Researcher: The target is a core-binding (CB) domain-containing protein from Legionella: MSRKQKLTQTMIQYLKQDNQGSLNTRQVRLFSMNRIIDDLFAARIVPITWYALTTEHIKKLVSYWQNKGLKMATIMNYLVCLRYFLNKINHTIEGIDNQSLSLVKPRNNMKPEIHSDTILNAINEPLAYLLFALQAKFGLTLLESMFLVPAIHIHENELWITREISTNRKDRLIPIINEEQQIIITKLVTLTENKKSLHQQFGEHHLRLAYKFALSALKLPTQVSYRYLYAKSRFDHLCKNHSKSDAKKMVITETNINKTSPLWNTIHE

The starting binder is a nanobody, with both chains numbered sequentially: QVQLQESGGGLVQPGGSLRLSCAASGTDVSKNLMGWYRQAPGKERELVASIFTSGLTYYAESVEGRFTISRDNVKNTLYLQMNSLKPEDTAMYYCRDLWTSSWGQGTQVTVSS

The two are predicted to dock like this:
Amino acid sequence: MSRKQKLTQTMIQYLKQDNQGSLNTRQVRLFSMNRIIDDLFAARIVPITWYALTTEHIKKLVSYWQNKGLKMATIMNYLVCLRYFLNKINHTIEGIDNQSLSLVKPRNNMKPEIHSDTILNAINEPLAYLLFALQAKFGLTLLESMFLVPAIHIHENELWITREISTNRKDRLIPIINEEQQIIITKLVTLTENKKSLHQQFGEHHLRLAYKFALSALKLPTQVSYRYLYAKSRFDHLCKNHSKSDAKKMVITETNINKTSPLWNTIHE
Amino acid sequence: QVQLQESGGGLVQPGGSLRLSCAASGTDVSKNLMGWYRQAPGKERELVASIFTSGLTYYAESVEGRFTISRDNVKNTLYLQMNSLKPEDTAMYYCRDLWTSSWGQGTQVTVSS
């Protein structure tokens, strides 16, 4: 039996006996661990057994992922799964927490150059489509997109993002001004049957799974706030009839994006 | 244009099993997010299970470990295997294509004690 087969069999033996978490959570652990095994082999840092895994192996694996261009959040997620598995087999390795590995979750550290209409046309999963569209075309955060209740928050000409669902707990209004926004709203209303949020109907884990899978298939980061696409488009539109200062104030009012947010560096360009 | 036809419901004793089928036309079960919903008398429809285009599955907490969603891409059919049935599972069961928001007519499942 190959070393890869032995590592895989040991991983499966322990994780299949593990009943912690939902079925979906356990499936994600298995997919992540199989990817980790493949990457250990691709990086040529394969231990003889899992118990031979050391801090040095993990540091090299992190370096391999960084050189491959994986986002910091993706690396952190793989390490959560790896730490979980190592705990299940009682193999303690020092210095593999995020701080010890010098991993810090970047806040919008690099934004991809993207076109929202191209992405929306490529998303085949309705949950991921709506979550992306609500960010890109209405300026909602991902969480606000999950918690929006059509019957409560959608009005004829505007979204009312009330403090109960707002990320910063402040009310705001977002205008509904074009046909594309109406199409997105109609799809949301139909899918939720007007009465429930996506979160109430599907649950946060299901929504995050759908979102992560769809964006990863398009090679898009899931840790980027796509609301900047709305803010940029809205700012450009408002600048036709307003000063840049006034347009920025109006977009801040619609989005609650902090005046000092690094997102404004992207919008001005 | 999209048509979804459920079958396989019926009367079963607690602890029993049923397998529901949803024959689809006008849509491709392999290319859309598909789901099973249920509606008990006087209650709102609730999601029971869904299957992604990738084949990944999601289950409501109340049925996790007892129900299994699957599909046959050749027959263009969605399935729900229901094991260890409880009286609380009594409901009309509906197949849904979540992309088109199309519903089937439903099939009744009754679990009598």

Where do they meet?

Modeller: The site is largely helical. It includes the target's nonpolar Pro126, Leu127, Leu191, Phe202 and Phe213, alongside polar groups such as Glu125 and His206. Every structure and binding effect here is computed by prediction rather than measured.

Researcher: With L33Y+Y58F, does the binder become less sticky toward the target?

Modeller: No, it is predicted to become much stickier, and this candidate becomes the baseline. In CDR1, Leu33 lies against the target's Pro126 and Leu127. Tyr33 keeps Pro126 and adds a hydrogen bond to the target's His206. In CDR2, Phe58 meets the target's His205 and His206 just as Tyr58 does, without the hydroxyl. The new bond may help, but the mutations arrive together, so neither can take the credit.

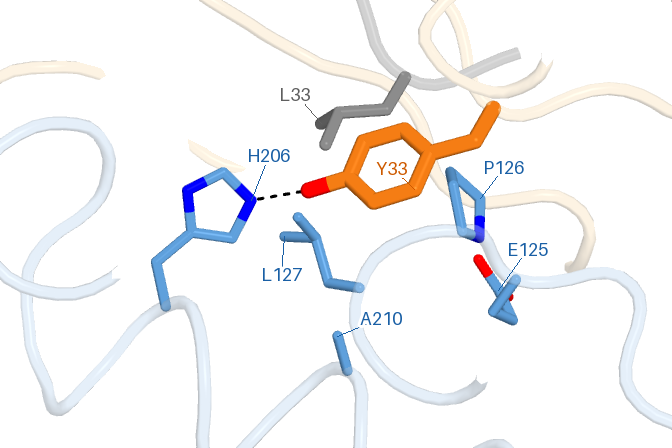
L33Y is shown near the target's Pro126, Leu127 and His206, with the old side chain gray, the new one orange and target residues blue. The close-ups each come from a single predicted structure, whose polar contacts are dashed; the text goes by what most predictions agree on, which may be fewer bonds.

Researcher: Will L98F let the binder engage the target more strongly?

Modeller: No, less strongly in the prediction, so the baseline stays. Leu98 in CDR3 touches the target's Phe202. The larger Phe98 also reaches Leu191, and the binder's Trp103 gains a hydrogen bond to the target's Glu193. These added contacts don't explain the decline.

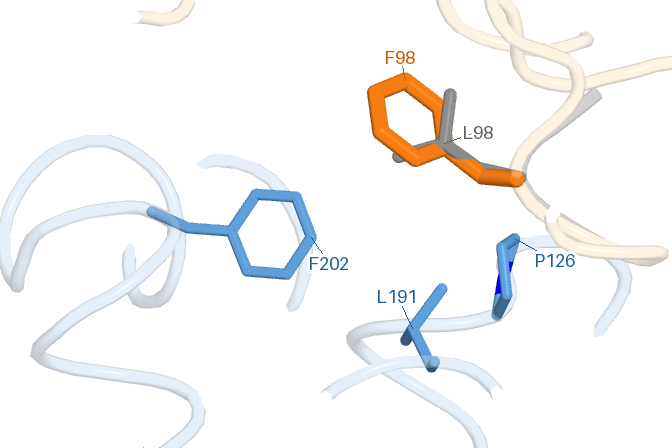
L98F is shown with the target's Pro126, Leu191 and Phe202.

Researcher: Summarise the binding consequence of Y33N+F58R.

Modeller: Greatly reduced predicted binding, so both are dropped. The model cannot place this candidate reliably, leaving its contacts unknown. Both aromatic rings beside the target's His206 are removed: Asn33 is much shorter than tyrosine, and Arg58 is flexible and positively charged. Either could be responsible.

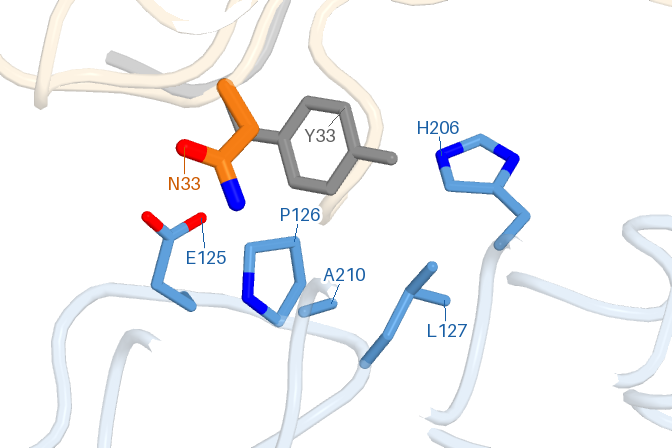
Y33N is laid onto the earlier design's pose, near the target's Pro126, Leu127 and His206.

Researcher: How would you describe the impact of S50R+L56I on binding?

Modeller: Strongly negative, the model suggests, with no trustworthy pose, and neither is kept. Both sit in CDR2, where Ser50 hydrogen-bonds to the target's His206 and Leu56 has no consistent contact. Arginine may be too large for the serine's place, though an effect of isoleucine cannot be excluded.

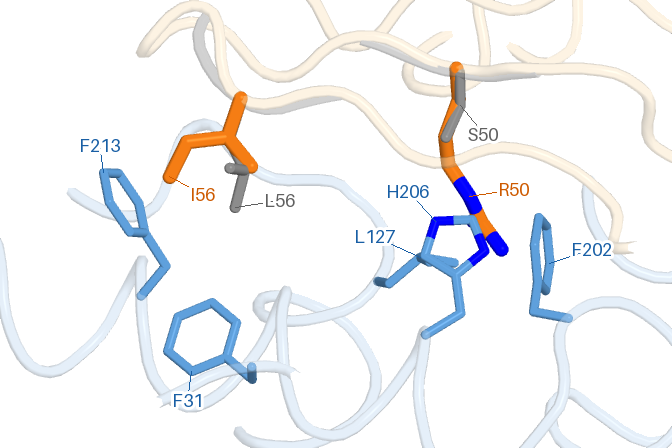
S50R+L56I is laid onto the earlier design's pose, with the target's Phe202, His206 and Phe213.

Researcher: Does T53S+F58R weaken or strengthen binding?

Modeller: It sharply weakens predicted binding, and the baseline stands. Thr53 in CDR2 rests against the target's Asn124 and Glu125, bonding to Glu125 through both backbone and side chain. Serine retains a hydroxyl, but the candidate's placement is too uncertain to show whether those bonds survive. Arg58 appears in both this setback and the one with Asn33, which makes it a suspect without isolating it.

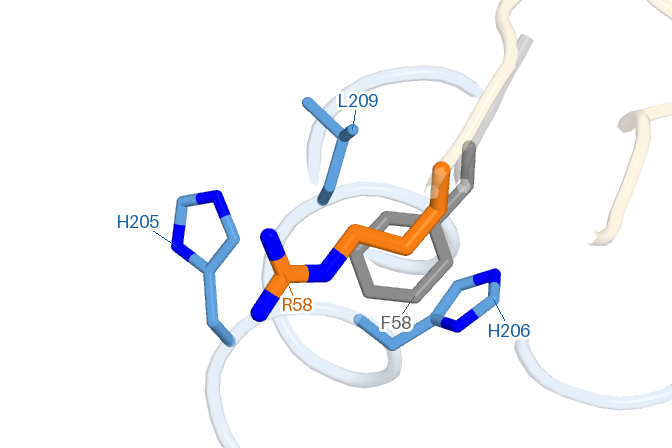
F58R is shown beside the target's His205, His206 and Leu209.

Researcher: With L56N, does the binder become less sticky?

Modeller: No, the model expects it to be stickier, and this is the new baseline. Where Leu56 has no lasting contact, Asn56 sits against the target's Phe213. The binder's Phe52 also gains Phe213, Tyr33 gains the target's Glu125, and Leu98 gains its Pro126, although framework Tyr37 loses a hydrogen bond to the target's Gln201. A compact polar side chain may let the surrounding surface settle closer.

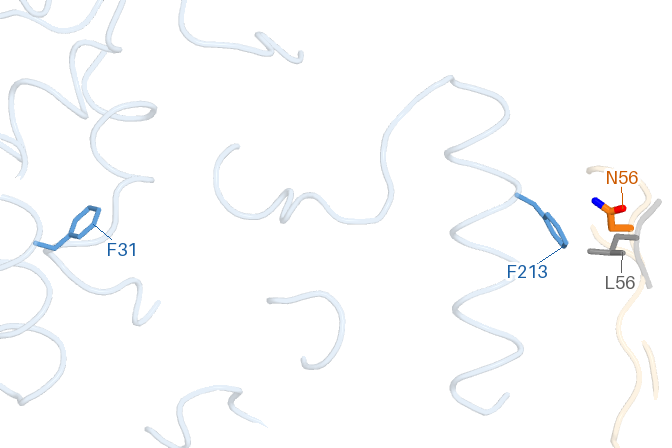
L56N is shown with the target's Phe31 and Phe213.

Researcher: Will Y33T let the binder engage more strongly?

Modeller: No, about as strongly by the prediction, so Tyr33 stays. Tyrosine spans the target's Glu125, Pro126, Leu127 and His206, whereas the short Thr33 touches Pro126 and hydrogen-bonds to Glu125. The binder's Thr53 loses its hold on Glu125, while Tyr37 and Ser50 gain bonds to the target's Gln201 and His206 respectively. The exchanges seem to cancel, suggesting that a ring is not essential here.

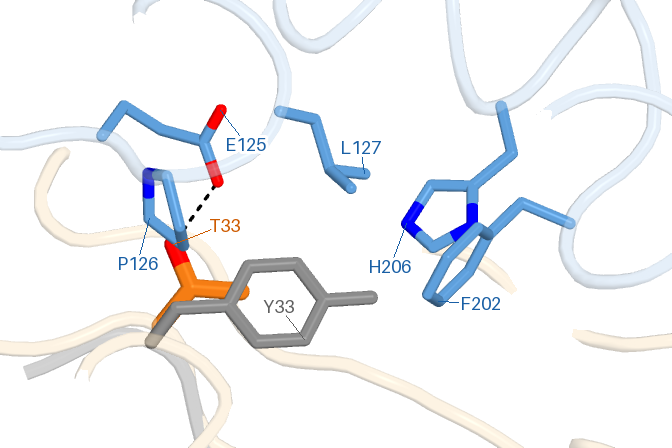
Y33T is shown near the target's Glu125, Pro126, Leu127 and His206.

Researcher: Summarise what S50P+W99Y does to binding.

Modeller: Binding is predicted to be heavily reduced, no dependable pose emerges, and both are discarded. In the baseline, Ser50 only grazes the target's His206. Trp99 in CDR3 covers the target's Glu125, Pro126, Tyr129 and Lys187, with a backbone hydrogen bond to Lys187. Tyrosine may cover too little of that surface, or proline may distort the strand at position 50.

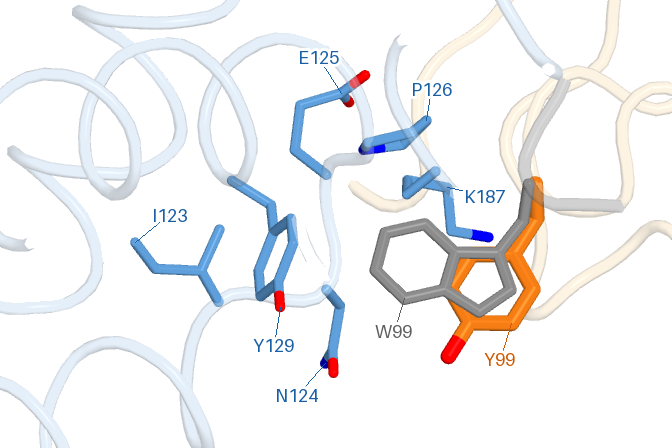
W99Y is laid onto the earlier design's pose, among the target's Glu125, Pro126, Tyr129 and Lys187.

Researcher: What is the impact of L98F on the baseline carrying Asn56?

Modeller: Strongly negative, most likely, according to the model, so Leu98 remains. Leucine now touches the target's Pro126, Leu127, Leu191 and Phe202, while phenylalanine keeps only Leu191 and Phe202. The binder's Ser50 gains a bond to the target's His206, but Tyr33 no longer nestles against that histidine and Phe58 loses the target's Leu209. Both results for this mutation suggest that the hydrophobic patch suits a branched side chain better than a broad, rigid ring.

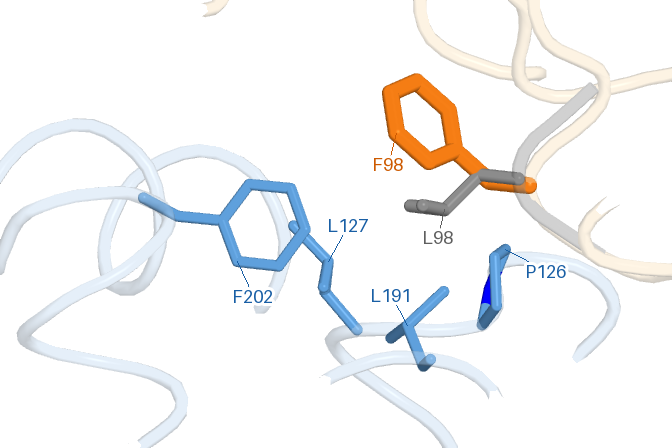
L98F is shown among the target's Pro126, Leu127, Leu191 and Phe202.

Researcher: Does D28T weaken or strengthen binding?

Modeller: Neither; predicted binding is steady, and the mutation is not adopted. Neither aspartate nor threonine at this CDR1 position makes regular contact with the target, which is probably why removing the charge matters so little.

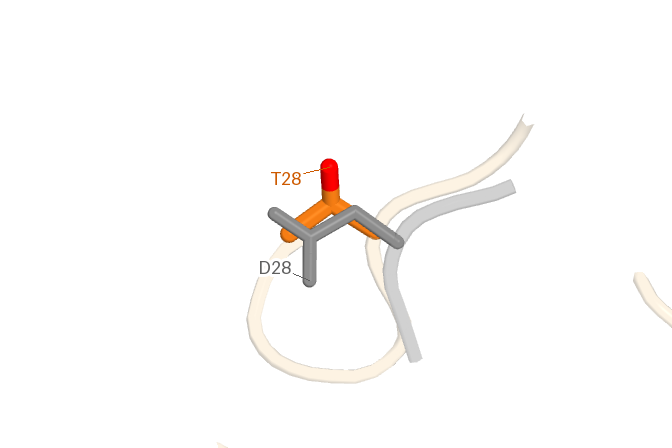
D28T is shown with no target residue close enough to be drawn.

Researcher: With F52Y+W99Y, does the binder become less sticky?

Modeller: Yes, far less sticky in the prediction, so the baseline is unchanged and the new contacts cannot be read with confidence. Phe52 in CDR2 lies across the target's His206, Leu209, Ala210 and Phe213, a mostly nonpolar face that may accommodate a hydroxyl poorly. Tyr99 again replaces the broad tryptophan ring, and the two effects cannot be separated.

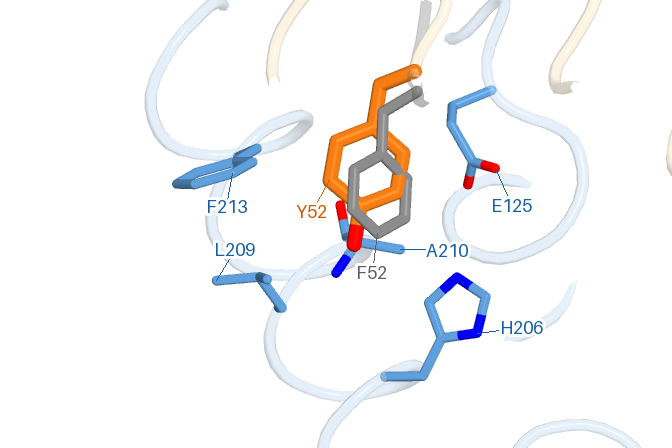
F52Y is shown against the target's His206, Leu209, Ala210 and Phe213.

Researcher: Will S54V+L98F let the binder engage more strongly?

Modeller: No, the model expects much weaker engagement and finds no convincing pose, so neither goes forward. Ser54 in CDR2 merely brushes the target's Phe213, while Leu98 occupies the hydrophobic patch. L98F is already unfavorable alone and could account for the result, which leaves valine's effect unknown.

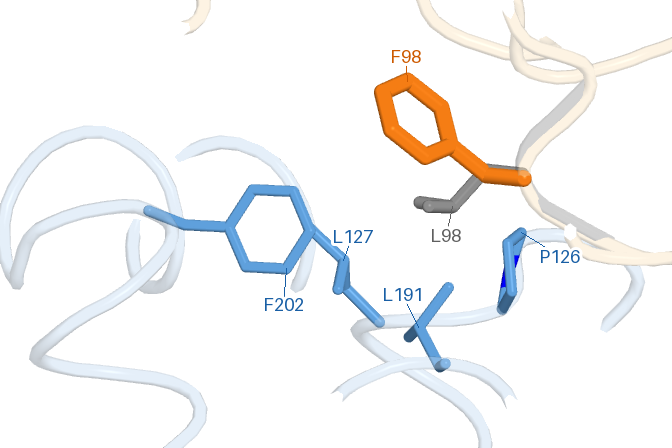
L98F is shown with the target's Pro126, Leu127, Leu191 and Phe202.

Researcher: Summarise the binding consequence of T53P+R96W.

Modeller: Severely reduced binding is predicted, with the pose unresolved, and both are set aside. Proline has neither the backbone NH nor the hydroxyl that Thr53 can offer the target's Glu125. Arg96 in CDR3 hydrogen-bonds to the target's Gln201 and Leu191 backbone, an arrangement a bulky tryptophan is unlikely to reproduce. Either loss could matter.

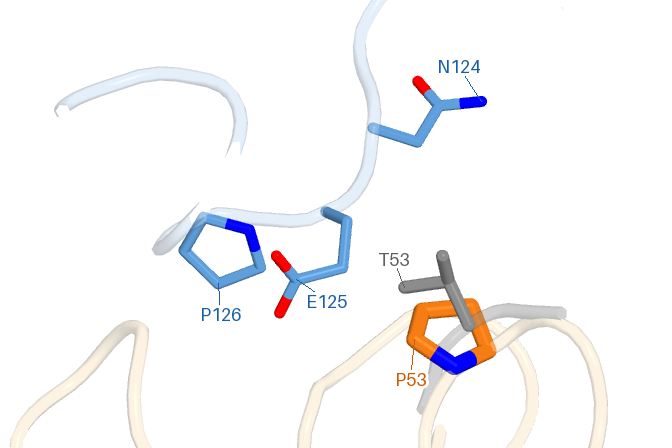
T53P is shown beside the target's Asn124, Glu125 and Pro126.

Researcher: How would you describe the impact of F58L+S101Q?

Modeller: Very negative, the prediction indicates, and the baseline holds. The binder's Phe58 rests on the target's His206 and Leu209, and Ser101 in CDR3 on the target's Thr190. Leucine gives up a flat ring, and glutamine needs more room than serine, but without a credible pose these remain guesses.

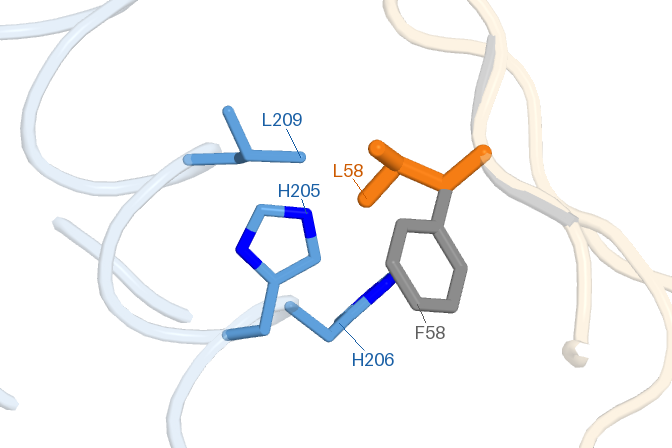
F58L is laid onto the earlier design's pose, near the target's His205, His206 and Leu209.

Researcher: Does N32T+Y33Q weaken or strengthen binding?

Modeller: It strengthens predicted binding and becomes the baseline. Position 32 in CDR1 has no stable contact before or after. Gln33 touches less of the target than tyrosine but keeps Pro126, Leu127 and the hydrogen bond to His206. The binder's Tyr37 and Ser50 gain bonds to the target's Gln201 and His206 respectively, and framework Leu47 meets its Phe202. Meanwhile, Phe58 loses the target's Leu209 and Leu98 loses its Leu127. Glutamine may supply reach with less bulk, though Thr32 could also contribute by shaping the loop.

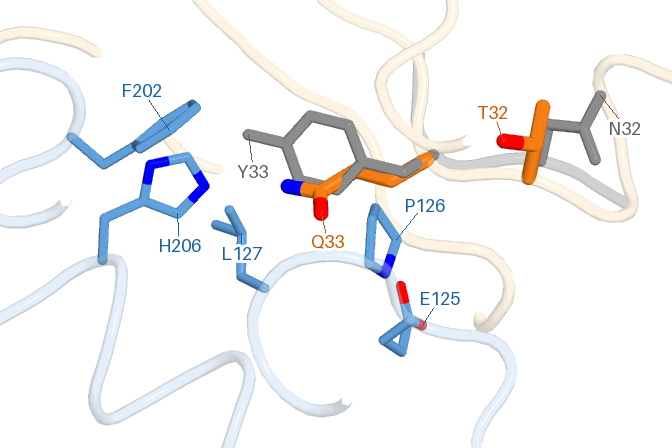
N32T+Y33Q is shown near the target's Pro126, Leu127 and His206.

Researcher: With F58Y+S101W, does the binder become less sticky?

Modeller: Yes, much less sticky by the model's estimate, with no secure placement, so both are rejected. Tyr58 restores the starting hydroxyl beside the target's His205 and His206. The binder's Ser101 touches the target's Thr190 and hydrogen-bonds to its Leu191 backbone, where tryptophan may be too bulky. The pairing leaves the cause open.

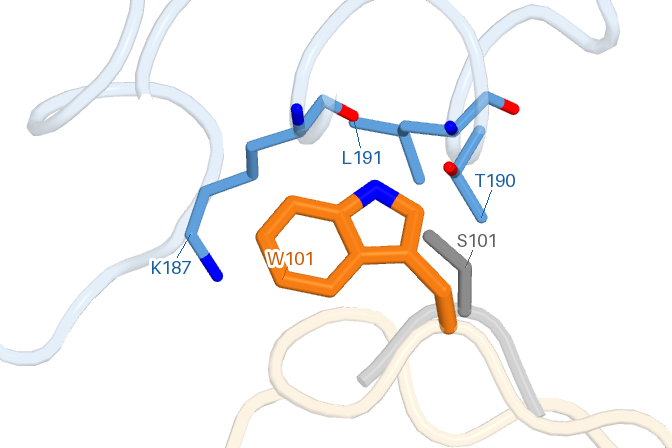
S101W is laid onto the earlier design's pose, with the target's Lys187, Thr190 and Leu191.

Researcher: Which design comes out best overall?

Modeller: The one carrying N32T+L33Q+L56N+Y58F, which has a confidently modelled interface and far better predicted binding than the start: QVQLQESGGGLVQPGGSLRLSCAASGTDVSKTQMGWYRQAPGKERELVASIFTSGNTFYAESVEGRFTISRDNVKNTLYLQMNSLKPEDTAMYYCRDLWTSSWGQGTQVTVSS

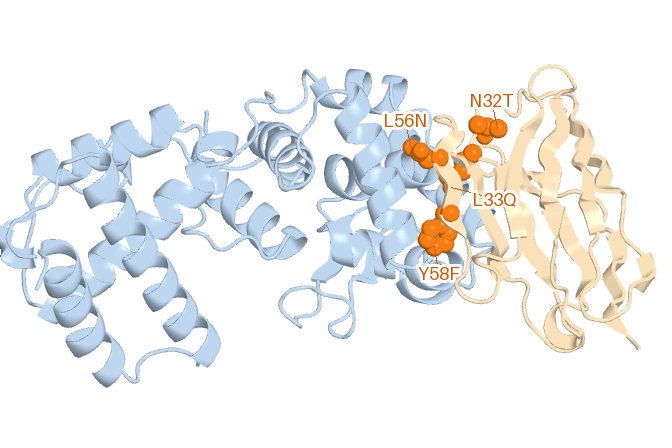
The whole final complex is shown with the target pale blue, the binder pale orange and side chains that differ from the start as orange spheres.

Researcher: What does this target want from a binder?

Modeller: The predictions favor hydrophobic cover bordered by hydrogen bonds. On the binder, that means Phe52 over the target's Leu209, Ala210 and Phe213, Phe58 beside its His205 and His206, and Trp99 across its Pro126, Tyr129 and Lys187. Leucine suits position 98, against the target's Leu191 and Phe202, and compact Asn56 is preferred to leucine near its Phe213.

Position 33 tolerates several polar side chains, with the best design pairing Thr32 with Gln33, which joins Ser50 in bonding to the target's His206. The binder's Thr53 holds the target's Glu125, while Arg96 and Ser101 bond to the target backbone around Leu191. The framework contributes Tyr37 at the target's Gln201, Leu47 at its Phe202 and an Arg45 salt bridge to its Glu193.

The clearest thing to avoid is phenylalanine at binder position 98. The predictions also disfavor candidates with larger residues at 50 or 101, proline at 50 or 53, arginine or leucine at 58, tyrosine at 52 or 99, or tryptophan at 96, although that evidence comes only from paired mutations.